# Mutating an antibody Fv against a DUF1878 protein

The target was a DUF1878 domain-containing protein from Bacillota, and the sequence used may represent a single domain of it.

Target sequence: MDSREQITRLENEVRELKTTLEELEFRQDLIFHDSPVNRIIYEYKVTKQQYDKVMDLMDQYREKIENNEKVSHGVFEQKIYDLIPQQSGNYHFVEFLAAAFKEENRWEEVFLTLYSDMPKFKNLKERG

The site was a largely helical surface, rich in acidic side chains, together with a neighbouring loop. The binder was an antibody Fv, made of a heavy-chain variable domain (VH) and a light-chain one (VL).

Starting design: VH: EVQLVESGGGLVQPGGSLRLSCAASGFTINLRKMNWVRQAPGKGLEWVGQILNKDKGGTTHYAESVKGRFTISRDDSKNSLYLQMNSLKTEDTAVYYCARNSPYTTNGMDYWGQGTTVTVSS VL: DIVMTQTPLSLSVTPGQPASISCKSSQSLYLMDGINLLNWVLQKPGQSPQRLIYEASNRASGVPDRFSGSGSGTDFTLKISRVEAEDVGVYYCMQPLDLITFGQGTKLEIK

Predicted structure:
């Protein structure tokens, strides 16, 4: 193995180690700042980049709702699966995450709009 | 209709401090990511910093050129964004704009204010 | 920091002729699903900046169809098919992927 190949290999290892370190720091922060959302993020092994994209998606749905665009929980859930492939098809995870946001008073209207017409969440719409 | 109106610009000596305001109307400021962008005379646009919406924890980020000297905040009761500028330098002379992000359009700045002028000189 | 490099920095165009502005980023702006986080902003003389193009190729509301954006990854282009007098100003590319950075600007003038 020549020196250029060895240097390239070491550079790749350093990059991977830095990425791993950043994720470990993120997971430690989730534990230190315990909350309903942070517990779901930790337990379901959502990365920092995935979490940031989920929050961007929540903001996008808030804007859609403000603009009276029609939204569906099925389309929303598929977008979550695309962002977090390790949870693809796990609708319990998506529902728990959205409900945890609502419990923290974050994106409450997004959860209510997406889920209040489902049988198990029907009474939330009536409370307002 | 969405409007952003900056104020608080003026003349200040190097080492001084100044606080800029941005009054928002037509939307709730704590539901949006907000930015400060500046433009030195005859120069291009330079991002100064941002504050994330309330639901993302209201975290702030800054350009390296202003980090440690500038502080972004907002007052939800006044629907207003602020830029506290300390230890001002002559290179901070610029028109300062506030701008709103739209996450639906992938973090583009969809509305800009008219700007307020800050001049740092002896 | 992601560095945004525009070429040319100045462009003088005869009315009715096409114009093209290049923007290169120091890192890929590709997100997922074909989305590239590249914006174009126009500042007309004496005015505040205004959004022109988002996601590399989508025109903002009210932007004439003579403006088009293209590109992916690190190389992006803004084209004006037929330049008009109202198109004078400074054009900036901007990335919001990692913090926010602008290109140097390209000043468009009419010959």
């Amino acid at each position: 193995m020549d020196s250029r190949e060895q240097i390239t290999r070491l550079e790749n290892e350093v990059r991977e180690l830095k990425t791993t370190l950043e994720e470990l720091e993120f997971r430690q922060d989730l534990i230190f700042h315990d909350s309903p959302v942070n517990r779901i993020i930790y337990e379901y092994k959502v990365t920092k980049q995935q979490y940031d994209k989920v929050m961007d998606l929540m903001d996008q749905y808030r804007e859609k709702i403000e603009n009276n665009e029609k939204v569906s929980h099925g389309v929303f859930e598929q977008k979550i699966y695309d962002l977090i492939p390790q949870q693809s098809g796990n609708y319990h995870f998506v529902e728990f995450l959205a409900a945890a946001f609502k419990e923290e008073n974050r994106w409450e209207e997004v959860f209510l709009t997406l889920y209040s017409d489902m049988p198990k969440f029907k009474n939330l719409k009536e409370r307002g | 209709e969405v409007q952003l109106v900056e104020s608080g610009g003026g003349l200040v000596q190097p080492g001084g401090s100044l606080r800029l305001s941005c009054a928002a109307s037509g939307f709730t400021i704590n539901l949006r990511k907000m930015n400060w962008v500046r433009q030195a005379p005859g120069k291009g646009l330079e991002w100064v910093g941002q504050i994330l919406n309330k639901d993302k924890g209201g975290t702030t980020h800054y350009a390296e050129s202003v980090k440690g000297r500038f502080t972004i905040s907002r007052d939800d009761s006044k629907n207003s964004l602020y830029l506290q500028m300390n230890s001002l330098k002559t290179e901070d002379t610029a028109v300062y704009y506030c701008a709103r992000n739209s996450p639906y359009t992938t973090n583009g700045m969809d509305y800009w204010g008219q700007g307020t002028t800050v001049t740092v000189s002896s | 920091d992601i560095v945004m490099t525009q070429t040319p920095l100045s462009l003088s165009v005869t009315p009715g002729q096409p114009a093209s502005i290049s923007c290169k980023s120091s890192q890929s702006l590709y997100l997922m699903d074909g989305i590239n986080l590249l914006n174009w902003v126009l500042q007309k003389p004496g005015q505040s900046p205004q959004r022109l193009i988002y996601e590399a190729s989508n025109r903002a509301s009210g932007v004439p169809d003579r403006f088009s954006g293209s590109g992916s990854g690190t190389d992006f282009t803004l084209k004006i098919s037929r330049v008009e007098a109202e198109d004078v100003g400074v054009y900036y590319c901007m990335q919001p992927l990692d913090l926010i950075t602008f290109g140097q600007g390209t000043k468009l003038e009419i010959k």

Residues are numbered sequentially along each chain, not by an antibody scheme. All structures and outcomes here were computed predictions, and binding was never measured.

In the starting model, CDR-H2 reached both helix and loop: VH K56 paired with target D56 and D59, while VH D55 engaged target R62, R106 and W107. From CDR-H1, VH R32 reached target E63 and E66. Each variant was built on the running best, initially this design, and compared with it.

## VH R32→Q + VH N53→A

With VH R32→Q + VH N53→A, predicted affinity was far lower, and the starting design stayed. The arginine had formed salt bridges with target E63 and E66, and the asparagine, in CDR-H2, a hydrogen bond with target D59. Glutamine has no charge and alanine's side chain cannot hydrogen-bond, so either loss could have mattered. The variant could not be placed reliably on the target, leaving its contacts unknown.

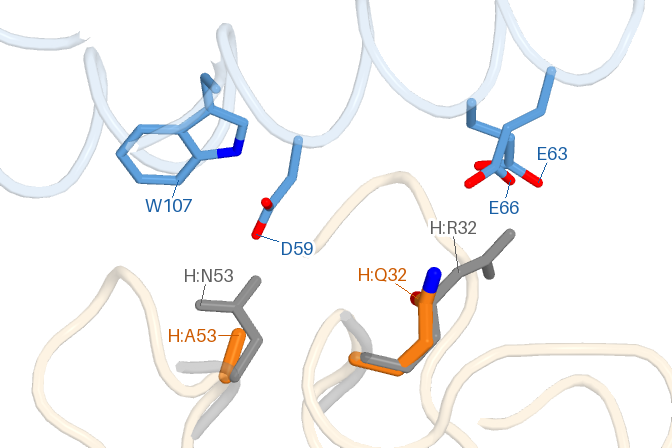
VH R32→Q + VH N53→A laid onto the earlier pose, with old side chains gray, new ones orange and target D59, E63, E66 and W107 blue. These views use one predicted model apiece and draw its polar contacts as dashes; the text follows the consensus of the predictions, so the two can differ.

## VH R32→L

VH R32→L alone also made predicted affinity far lower and was dropped. Again, the modelled pose was too uncertain to read. Leucine cannot pair with target E63 or E66, which suggests that this part of CDR-H1 needed a positive charge.

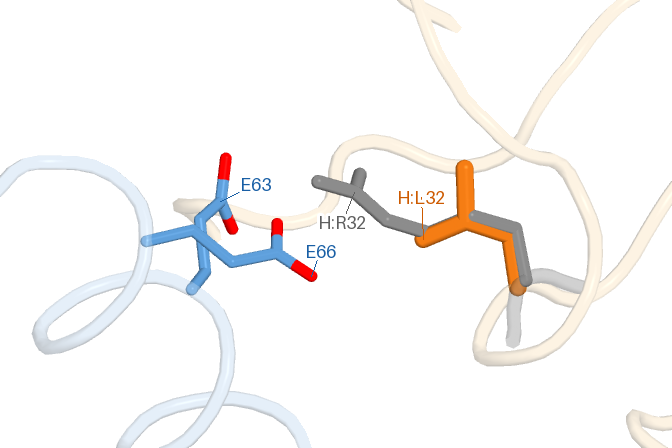
VH R32→L laid onto the earlier pose, beside target E63 and E66.

## VL L31→Y

VL L31→Y, in CDR-L1, gave far higher predicted affinity and became the running best. The leucine had made no lasting contact, whereas tyrosine rested against target K53 and D56 and hydrogen-bonded to the aspartate. A longer ring tipped with a hydroxyl probably suited this polar patch, outweighing a lost contact between VH P103 and target D59.

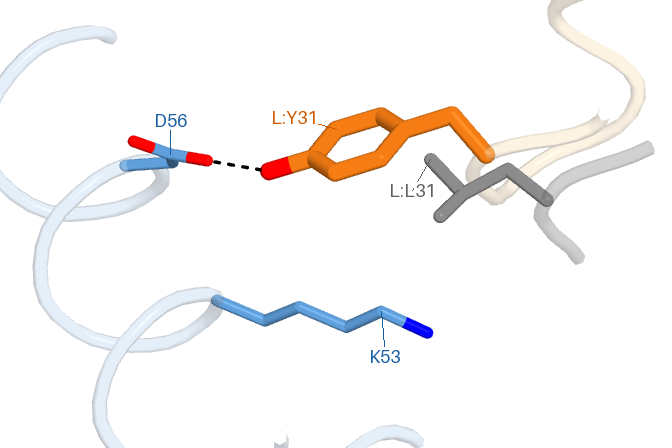
VL L31→Y with target K53 and D56.

## VH K56→H

Predicted affinity was lower with VH K56→H, so lysine stayed. It had lain against target M55 and W107 while forming salt bridges with target D56 and D59. Histidine, shorter and mostly uncharged, touched only target M55 and D56. VH K33 picked up a bridge to target D56, apparently too little compensation, and VL Y31 stopped packing against that residue.

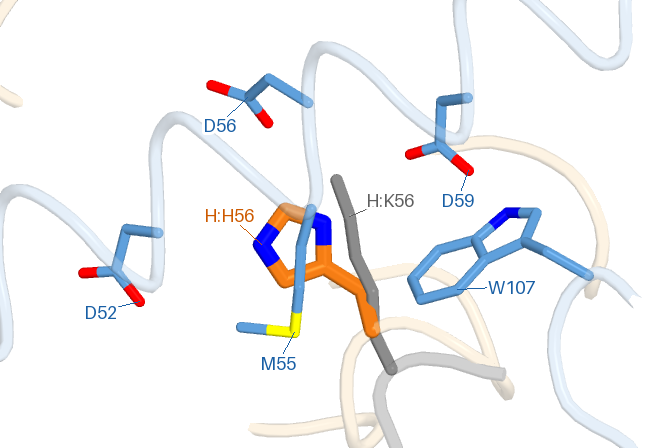
VH K56→H with target M55, D56, D59 and W107.

## VH G57→L

The CDR-H2 mutation VH G57→L raised predicted affinity and was carried forward. Glycine had no consistent contact, but leucine leaned on target R106, whose long side chain plausibly offered it a nonpolar surface. Meanwhile, VH Y104 traded its contact with target E63 for one with target Q60.

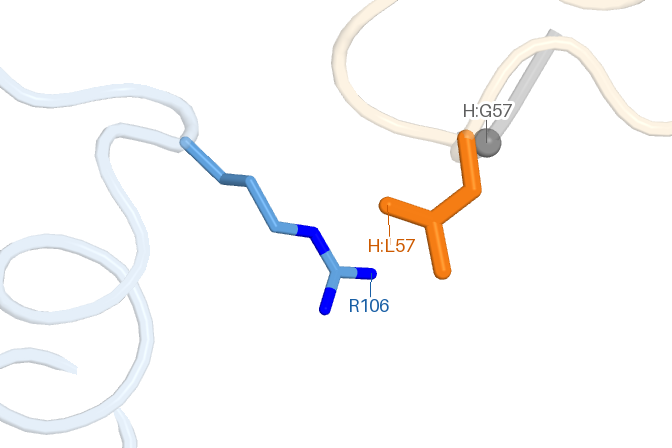
VH G57→L beside target R106.

## VH P103→K

VH P103→K, in CDR-H3, left predicted affinity about the same and was not kept. Like the proline in the running best, lysine touched target E63, and it added a salt bridge to target E66. VH Y104 also regained target E63. The contacts do not explain why these additions brought no benefit.

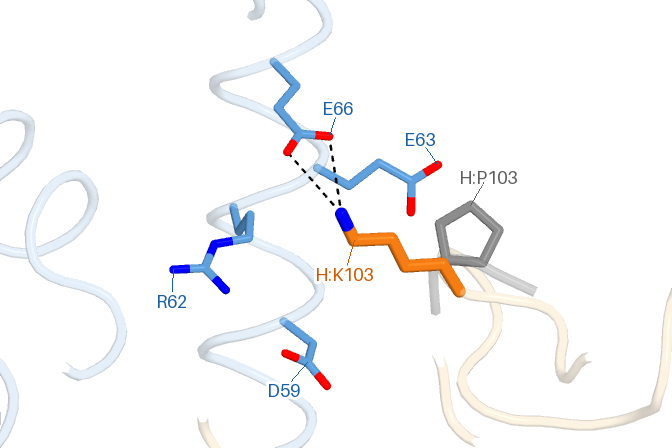
VH P103→K with target D59, R62, E63 and E66.

## VH K56→N

The variant carrying VH K56→N had lower predicted affinity and was set aside. Asparagine still touched target M55 and W107 but lacked the bridges to target D56 and D59, suggesting that packing alone was insufficient. The pose shifted, and VL Y31 lost its hydrogen bond. New salt bridges, from VH K33 to target D56 and from VL D33 to target K79, evidently did not make up the difference.

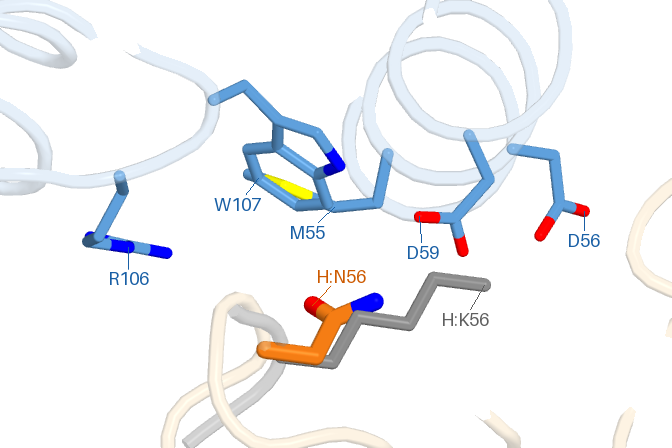
VH K56→N with target M55, D56, D59 and W107.

## VH Y104→D + VH N107→K

Together, the CDR-H3 mutations VH Y104→D + VH N107→K produced higher predicted affinity and a new running best. Aspartate kept tyrosine's contact with target Q60 and added packing and a backbone hydrogen bond with target E63, despite their like charges. Where asparagine had no stable contact, lysine lay against target E63 and formed a salt bridge, perhaps easing that repulsion.

Elsewhere, VH R32 regained a bridge to target E66 that had lapsed since the start, and VH K54 hydrogen-bonded to the backbone of target N105. This comparison could not divide the credit between the mutations.

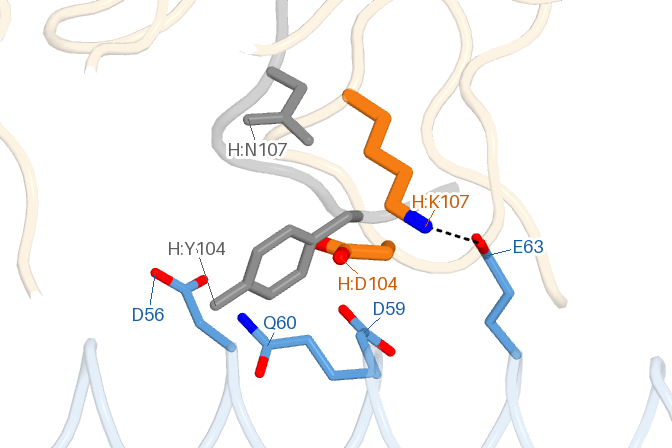
VH Y104→D + VH N107→K with target D56, D59, Q60 and E63.

## VH S102→H

Predicted affinity was essentially unchanged by VH S102→H, and serine stayed. Both side chains only grazed target E63 from CDR-H3. VH T105 gained a hydrogen bond to target D56, while the VH R32 bridge to target E66 and the recently added hydrogen bonds of VH K54 and VH D104 disappeared, with no clear net cost.

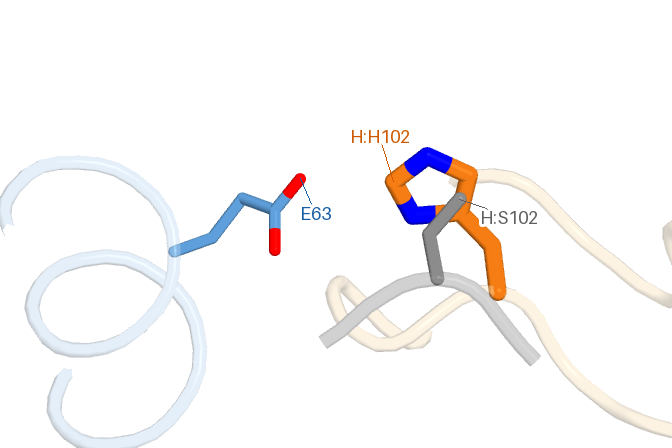
VH S102→H beside target E63.

## VL M32→W

VL M32→W, in CDR-L1, made little difference to predicted affinity and was not adopted. Methionine already sat against target K53 and L83. Tryptophan kept both and reached target K79, while VH R32 lost its bridge to target E66. Either large nonpolar side chain seemed adequate here.

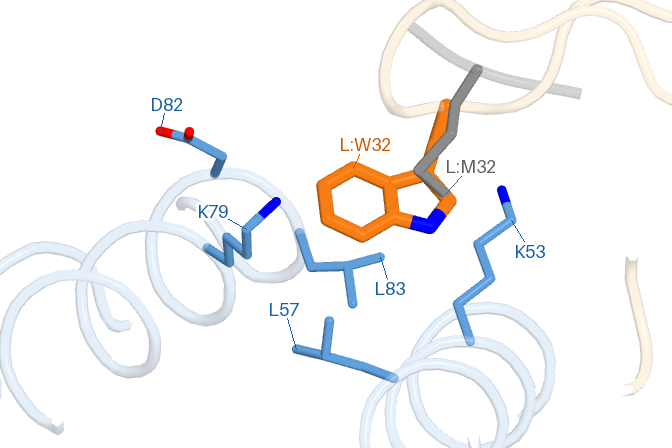
VL M32→W with target K53, K79 and L83.

## VH K56→V + VH P103→K

Combining VH K56→V + VH P103→K sent predicted affinity far lower, so the running best stood. Valine kept contact with target M55 and W107 but gave up the bridges to target D56 and D59. VH K103 extended proline's contact with target E63 to target R62 and E66, forming a salt bridge with the latter.

VH R32, VH K107 and VL Y31 all lost interactions, although VH T105 and VL D33 gained some. Earlier variants make the missing charge at VH 56 a likely contributor, but neither mutation was tried alone on this background.

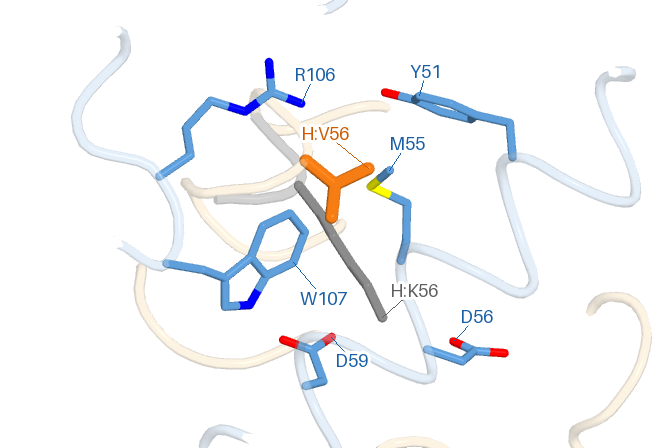
VH K56→V with target M55, D56, D59 and W107.

## VH D104→F

VH D104→F lowered predicted affinity, and aspartate was retained. Phenylalanine settled against target D56 and Q60, giving up the packing and backbone hydrogen bond with target E63. VH K107 also stopped packing there and VH R32 lost its bridge to target E66, though VH T105 gained a hydrogen bond to target D56. The smaller aspartate may have let CDR-H3 fit more closely against target E63 than an aromatic ring did.

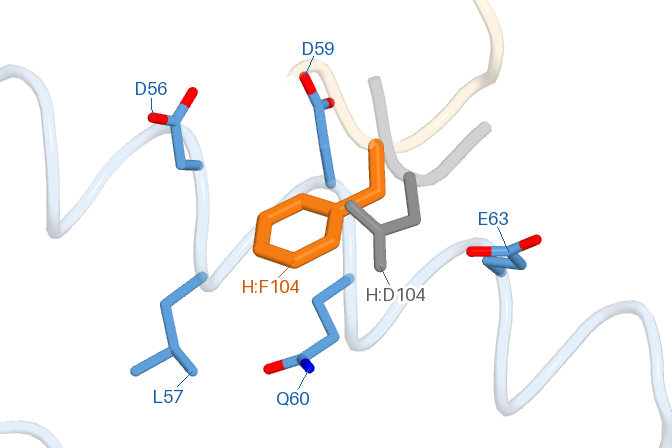
VH D104→F with target D56, Q60 and E63.

## VH K56→R

With VH K56→R, predicted affinity held about level, and lysine remained. Arginine preserved the bridges to target D56 and D59 and the packing against target M55 and W107. It added a hydrogen bond to the backbone of target M55, while VH K54 lost its own to target N105. Set beside histidine and asparagine, this pointed to a long, positive side chain as the requirement.

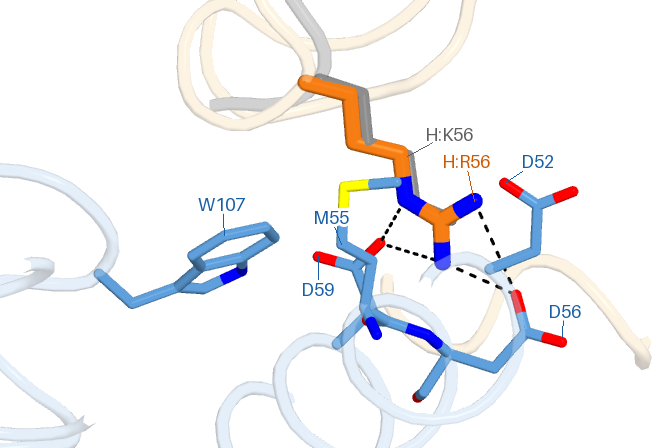
VH K56→R with target M55, D56, D59 and W107.

## VH S102→R

VH S102→R brought no appreciable change in predicted affinity and was left out. Arginine turned serine's glancing contact with target E63 into packing and a salt bridge, but VH K107 lost its packing there. The two positive side chains may have competed for the same glutamate.

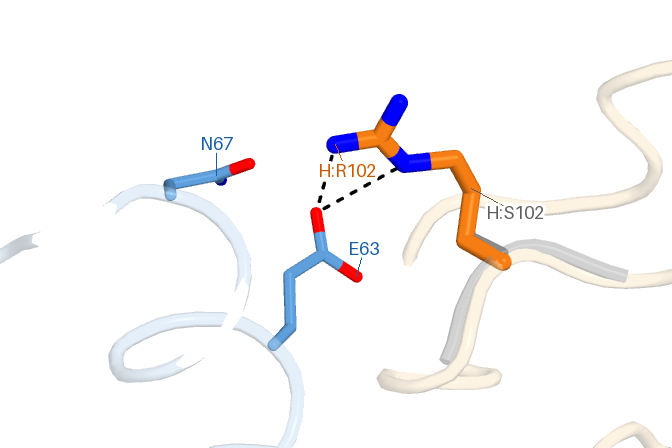
VH S102→R with target E63 and N67.

## The overall best design

The best design carried VL L31→Y + VH G57→L + VH Y104→D + VH N107→K, and its predicted affinity was far higher than the starting design's.

Final design: VH: EVQLVESGGGLVQPGGSLRLSCAASGFTINLRKMNWVRQAPGKGLEWVGQILNKDKLGTTHYAESVKGRFTISRDDSKNSLYLQMNSLKTEDTAVYYCARNSPDTTKGMDYWGQGTTVTVSS VL: DIVMTQTPLSLSVTPGQPASISCKSSQSLYYMDGINLLNWVLQKPGQSPQRLIYEASNRASGVPDRFSGSGSGTDFTLKISRVEAEDVGVYYCMQPLDLITFGQGTKLEIK

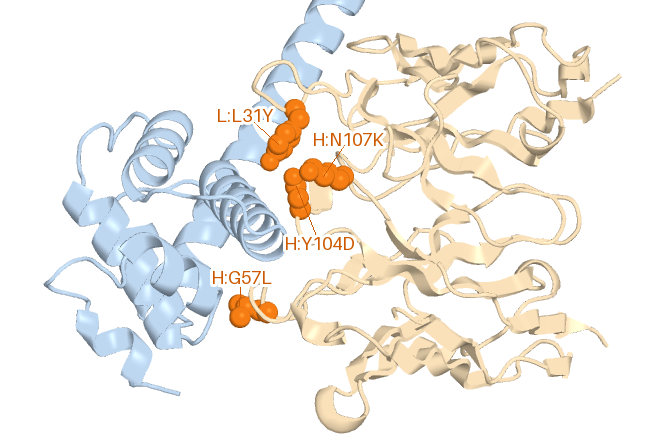
The whole final complex, with the target pale blue, the binder pale orange and side chains that differ from the start as orange spheres.

## What this target wants from a binder

The predictions favored long, positive side chains facing the acidic helical surface: arginine at VH 32 for target E66, and lysine or arginine at VH 56 for target D56 and D59. In CDR-H3, they favored VH D104 together with VH K107 around target E63. VH N53, K54 and D55 supplied further polar contacts, though none was varied alone.

Around this core, the models preferred side chains that reached unused surface: tyrosine at VL 31 to hydrogen-bond with target D56, and leucine at VH 57 against target R106. Methionine or tryptophan served at VL 32. Extra positive charge at VH 102 or 103 offered no predicted gain, even with a new salt bridge. The changes to avoid, by these predictions, were neutral replacements at VH 32 or 56 and phenylalanine at VH 104.